Changes to an antibody Fv designed against the ERP5 GOLD domain

The target was the GOLD domain of Saccharomyces cerevisiae ERP5.

Target sequence: TKCFYEHLSRGNLLIGDLDLYVEKDGLFEEDPESSLTITVDETFDNDHRVLNQKNSHTGDVTFTALDTGEHRFCFTPFYSKKSATLRVFIELEI

Starting heavy chain (HC) and light chain (LC), each numbered sequentially: VH: QVQLVQSGAEVKKPGASVKVSCKAFGYTFTDYLMHWVRQAPGQGLEWVGWIYPFLGRSRYAQKFQGRVTMTRDTSISTAYMELSRLRSDDTAVYYCARETDEDRDGLGSWGQGTMVTVSS VL: DIQMTQSPSSVSASVGDRVTIACQASQYVDEYLNWYQQRPGKAPQLLIYKASNLQSGVPSRFSGSGSGTDFTLTINSLQPEDFATYYCQQDYGYEDTFGGGTKLEIK

Modelled complex:
């Protein structure tokens, strides 16, 4: 799990483009057996969870801040072979 | 509490198919792999495969490739295993099992088992 | 796939004894090795996960060790309820595999 913190104002729109790759024989490639879970917590409000979204190995996330304050965005990858090395590419725009 | 409840015993003739169900309780069904493991009478455990309910993707042991199909119905939190072209050596107890919360290490929750008997 | 070899295939022991069961993988599995207990007529139960971690509710007389290819399960001070069959299992690869089992019997 990898987490990022962003201070957002009420009504701010965050858009993320997410891609998950799996290492196979020294090369990273997409694999439809993988998935990515995105969570958002309002750290200013006792870590109140405001998003819990499960994506496939690729996809987008869209989040609109409900209140002004610090938000914690966490990205948790999943893959069927738990010993595998994974890479998550995350591109965020506010 | 995690609980896995399997369908009842089946008696089949060689060449037929069998479909065993496993209903999950007490957790988010789509978050965990569901494994299938069988055990012939007096024998050891044999991994059949898994299904990932979120994606509907499966992986089967090579021995069963082409004869086993794993599916699920997420609306009722139920996994299925279908084995076709049955032979007498497919007689076994079939278990479903869910991986643990401990970084998915090991199979921490098991169904009660479903006896499948293949006889002529 | 990865072959798992357990030894011995059976062992006779008395209450209070110390028992050690071995499991060997045909190739490297890091610490991705689990141990299960199966009592007659029951589904298997997880004892040890990731080589050495005791599953919740399992008595402390059970312990596991090893990494790579060679693993052991140890039962200290054997109890009447420990007479069962024990299986190792690797979950390192794309396919899981179980050892052939070790039956622990009353002497």

All structures and effects reported here were predicted by computation, not measured.

1. The first candidate carried HC F54D + LC Y94T, replacing aromatic residues in CDR-H2 and CDR-L3 with smaller, polar ones. The starting design had no reliable placement on the target, so the contacts of both residues were unknown. This binder was a weaker predicted hit, and the starting sequence remained the working design. The candidate could not be placed either, leaving no contacts to explain the decline.

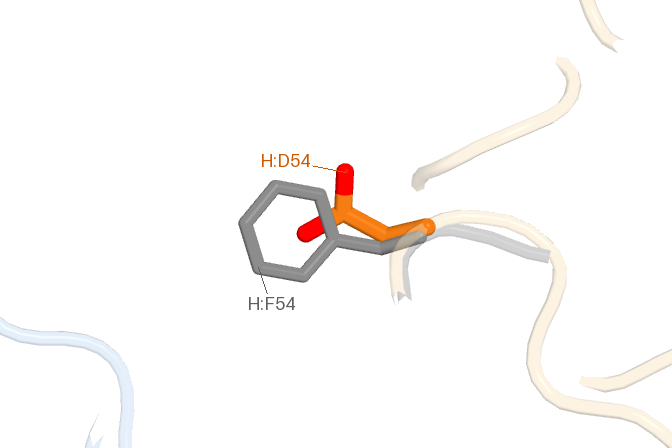
HC F54D with the old binder laid onto the new pose, the old side chain gray and the new one orange; target residues, blue in the close-ups, are too distant to appear here. Each close-up shows one of several predicted models, with close polar atoms joined by dashes; some don't hold up in repeat predictions, and the text doesn't count them.

2. HC F54Q + HC R59N + LC Y92E put two amides into CDR-H2 and an acid into CDR-L3, at positions with no known partners. The model expected binding to hold, and the changes were not kept. The pose stayed uncertain, and offsetting effects among the three could not be excluded.

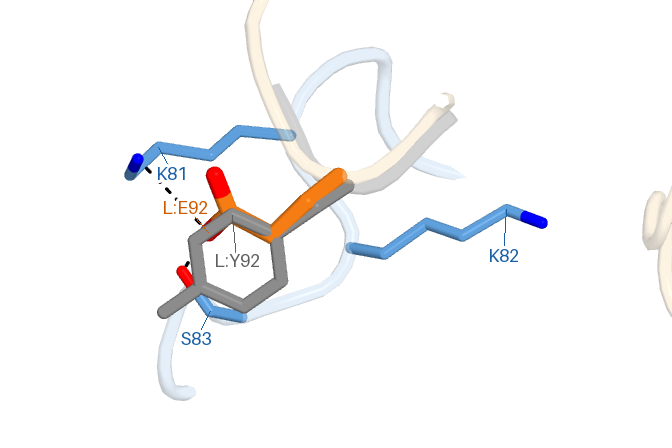
LC Y92E near target Lys81, Lys82 and Ser83, with the old binder laid onto the new pose.

3. HC S58K + HC R104L + LC Y32Q added a positive charge to CDR-H2, removed one from CDR-H3 and took a ring out of CDR-L1. No contacts could be assigned to the old residues. Predicted affinity worsened, and the working design stood. Without a dependable pose, the loss could not be traced to any interaction.

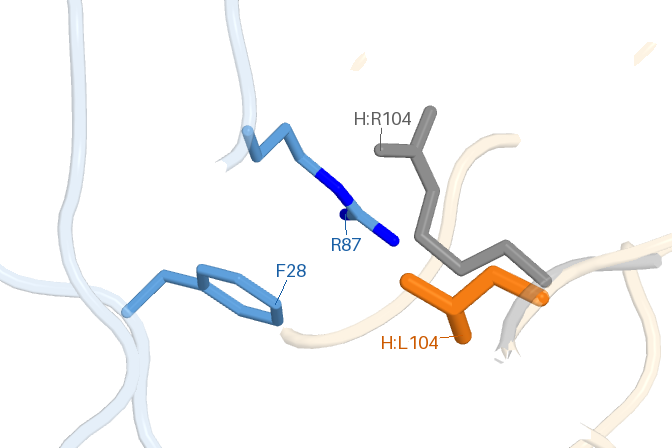
HC R104L near target Phe28 and Arg87, with the old binder laid onto the new pose.

4. HC F54D + HC L55F + LC Y94N shifted a CDR-H2 ring along by one position, left an acid in its place and put an amide in CDR-L3. The original contacts were again unknown. Adopting these changes would have meant a predicted loss of binding, so they were dropped. The placement remained too doubtful to suggest a cause.

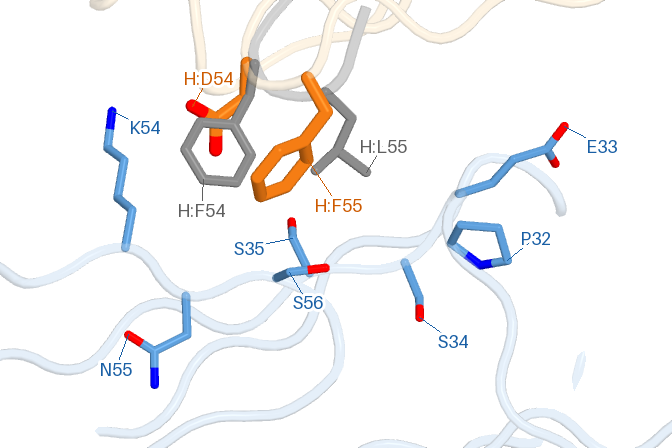
HC F54D + HC L55F with target Pro32 to Ser35 and Lys54 to Ser56.

5. HC F54E exchanged the CDR-H2 phenylalanine, whose partners were unresolved, for an acid. Of the two, the working design was the better predicted binder and was retained. The candidate had no trustworthy pose. However, all three candidates with an acid here had lost ground while the one with glutamine had not, suggesting that negative charge suited this position poorly.

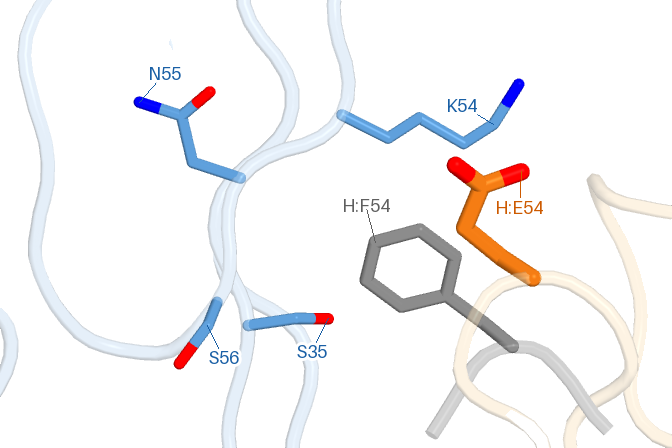
HC F54E with target Ser35, Lys54, Asn55 and Ser56.

6. HC R57L + HC D105F + LC Q55H made charged positions in CDR-H2 and CDR-H3 hydrophobic and placed a histidine in CDR-L2. None of the old residues had assignable contacts. This binder was a stronger predicted hit and became the working design. A credible pose now emerged, with HC Leu57 resting against target Glu33, while HC Phe105 and LC His55 made no consistent contact. The new packing may have helped, but so may indirect effects on the loops, and no single change could be credited.

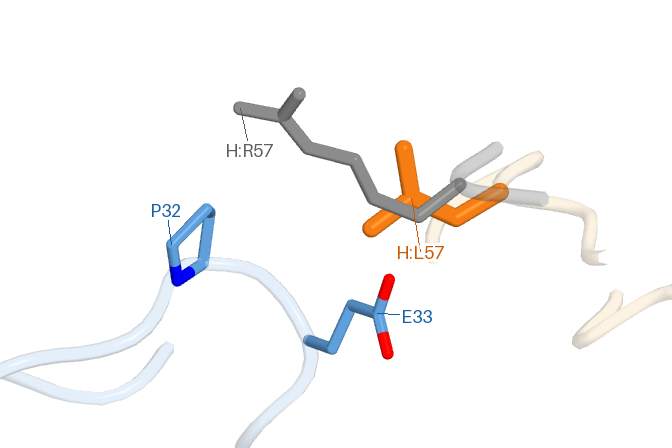
HC R57L with target Pro32 and Glu33.

7. HC S58T added a methyl group to a CDR-H2 serine that had no stable contact with the target. The model expected binding to stay level, and the change was set aside. HC Thr58 likewise found no partner. Elsewhere, HC Phe105 met target Lys82 and LC Tyr94 met target Ser80, while HC Tyr52 lost its hydrogen bond to target Ser35 and HC Phe54 left target Ser35 and Asn55. These gains and losses may have cancelled.

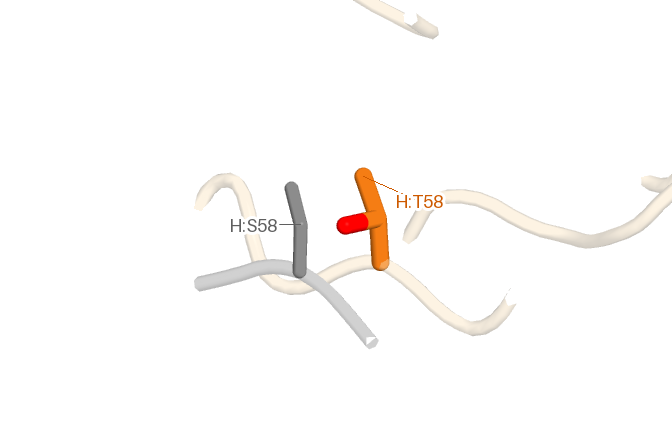
HC S58T, with no target residue near enough to draw.

8. LC Y32F removed the hydroxyl from a CDR-L1 tyrosine that lay against target Lys82 and Ser83. Predicted affinity was maintained, and the working design kept its tyrosine. LC Phe32 touched the same two residues, suggesting that the ring was sufficient for this packing. A close approach between the positive charges of HC Arg104 and target Lys82 also disappeared, without evident benefit.

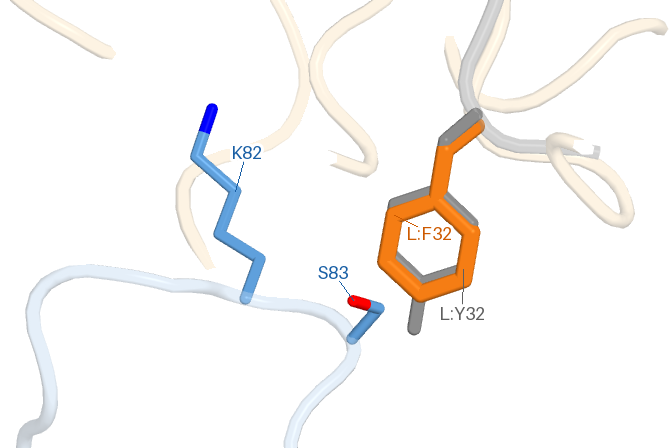
LC Y32F with target Lys82 and Ser83.

9. HC Y52F + HC R104Y + LC Y94N altered three loops. In CDR-H2, HC Tyr52 had hydrogen-bonded to target Ser35 and leaned on target Phe78. In CDR-H3, HC Arg104 had lain against target Phe78 and Lys82, bonding to the backbone of target Tyr79 and Ser80 and, through its own backbone, to Lys82. In CDR-L3, LC Tyr94 had hydrogen-bonded to target Tyr79 and packed against it and target Lys81. Taking on these changes would have brought a large predicted loss of binding, and they were rejected. The candidate could no longer be placed reliably. Removing several hydrogen-bonding groups together probably undid the interface, although their separate shares were unknown.

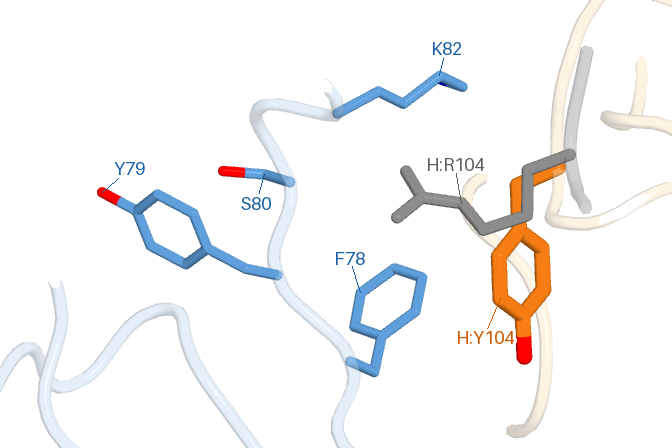
HC R104Y with target Phe78, Tyr79, Ser80 and Lys82.

10. HC S58T + LC E95T paired the CDR-H2 threonine with removal of a CDR-L3 acid. Neither old residue had touched the target steadily. Of the two designs, the candidate was the better predicted binder, and both changes were carried forward. Neither threonine made a steady contact. HC Phe105 again met target Lys82 and LC Tyr94 met target Ser80, while Lys82 lost its salt bridge to HC Glu99, its packing with LC Asp91 and its proximity to the charge of HC Arg104. Because HC S58T alone had been neutral, the gain pointed to LC E95T or to the pairing. The contacts did not clearly explain it.

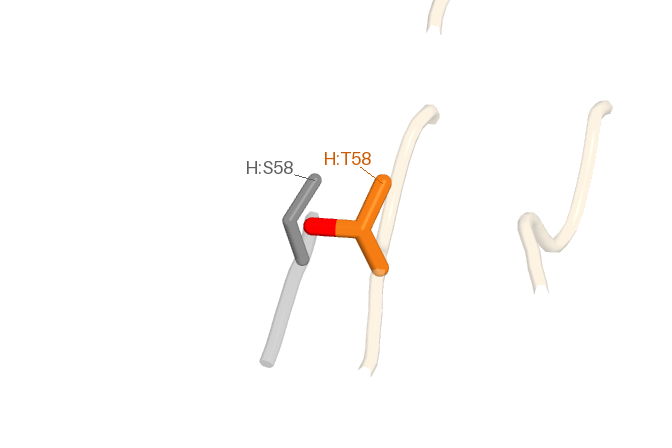
HC S58T, with no target residue within drawing distance.

11. HC F105Q + LC G93K replaced the CDR-H3 ring that packed against target Lys82, along with a CDR-L3 glycine that grazed target Ser80 and Lys81. This binder was a weaker predicted hit than the working design and was discarded. HC Gln105 only brushed target Lys82, and LC Lys93 skimmed target Ser80 to Lys82. LC Tyr94 lost its hold on target Tyr79, and HC Asp31 its packing with target Lys54. That lysine instead touched HC Thr30 and hydrogen-bonded to HC Tyr52, while HC Thr28 bonded to target Asn52. Plausible causes included the missing ring, the loss of glycine's flexibility and a new positive charge beside two target lysines.

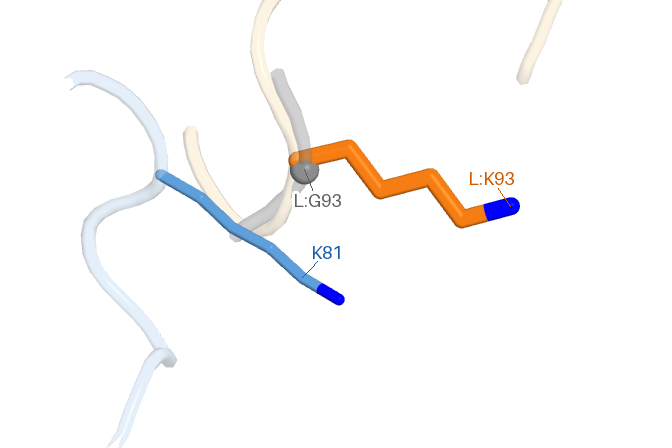
LC G93K with target Lys81.

12. HC L57N put a polar amide in place of the CDR-H2 leucine that rested against target Glu33. The model expected binding to rise sharply, and this candidate became the working design. HC Asn57 still packed against Glu33. HC Leu33 gained contact with target Ser80, HC Arg104 hydrogen-bonded to that serine's backbone, and HC Glu99 recovered its salt bridge with target Lys82. Packing was lost between HC Asp31 and target Lys54, and between LC Tyr94 and target Ser80. A compact amide probably suited the acidic neighbor better than leucine and may have let the other loops settle. Polarity alone was an uncertain explanation, since designs with the original, longer arginine had never found a clear pose.

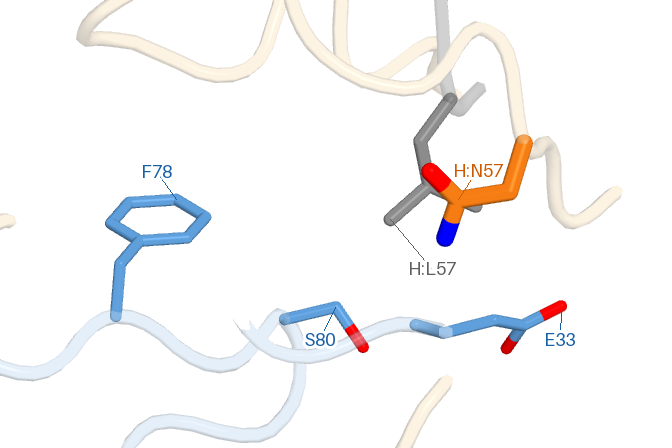
HC L57N with target Glu33, Phe78 and Ser80.

13. HC T30Q lengthened a CDR-H1 residue that only just reached target Lys54. Predicted affinity was essentially unchanged, and the threonine stayed. HC Gln30 made the same marginal contact, consistent with a peripheral position. HC Tyr52 gained a hydrogen bond to target Lys54, while HC Phe105 lost its packing with target Lys82.

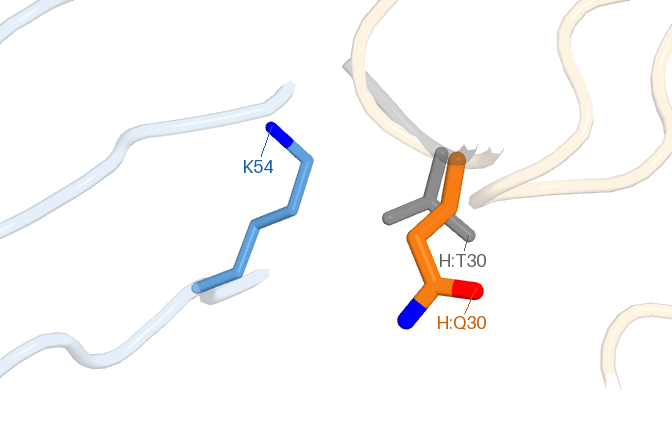
HC T30Q with target Lys54.

14. LC Y92T shortened a CDR-L3 residue that packed against target Ser83 and made a backbone hydrogen bond to it. Adopting it would have left predicted binding about the same, and it was not kept. LC Thr92 lost the packing but preserved the bond, which may have been the more useful interaction and needs no particular side chain. Also lost were the packing of HC Leu33 on target Ser80, that of LC Tyr32 on target Lys82, and the backbone bond from HC Arg104 to that lysine.

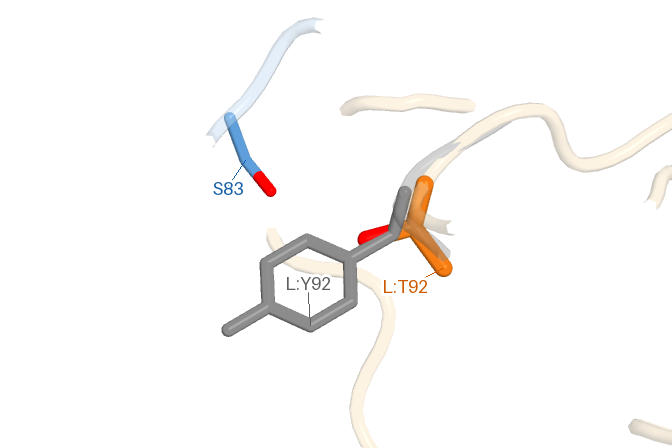
LC Y92T with target Ser83.

The best design was candidate 12, which differed from the start by HC R57N + HC S58T + HC D105F + LC Q55H + LC E95T. It was predicted to bind far better than the starting design, with moderate confidence in the modelled interface.

Final sequences: VH: QVQLVQSGAEVKKPGASVKVSCKAFGYTFTDYLMHWVRQAPGQGLEWVGWIYPFLGNTRYAQKFQGRVTMTRDTSISTAYMELSRLRSDDTAVYYCARETDEDRFGLGSWGQGTMVTVSS VL: DIQMTQSPSSVSASVGDRVTIACQASQYVDEYLNWYQQRPGKAPQLLIYKASNLHSGVPSRFSGSGSGTDFTLTINSLQPEDFATYYCQQDYGYTDTFGGGTKLEIK

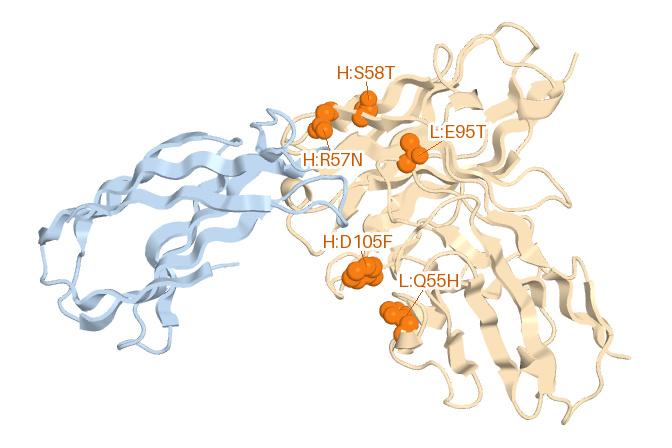
The whole final complex, with the target pale blue, the binder pale orange and the side chains that differ from the start shown as orange spheres.

The predictions favored a binder that surrounded target Phe78 to Ser83 with rings, hydrogen bonds and acids. Target Lys82 formed salt bridges with HC Glu99 and LC Asp91 and lay against HC Phe105 and LC Tyr32, where phenylalanine served equally well. HC Arg104 bonded to the target backbone despite the like charge nearby, and LC Tyr94 held target Tyr79. HC Leu33 and HC Trp50 added hydrophobic packing, while LC position 92 bonded to target Ser83 through its backbone with either tyrosine or threonine.

On the adjoining surface, the clearest preference was for asparagine over leucine at HC position 57, beside target Glu33. HC Arg59 paired with that glutamate, HC Tyr52 bonded to target Ser35, and target Lys54 met both the acid of HC Asp31 and the ring of HC Phe54. Many of these roles rested on the modelled pose and were never tested singly. The predictions disfavored an acid at HC position 54, a lysine at LC position 93 combined with loss of the HC Phe105 ring, and above all the joint replacement of HC Tyr52, HC Arg104 and LC Tyr94.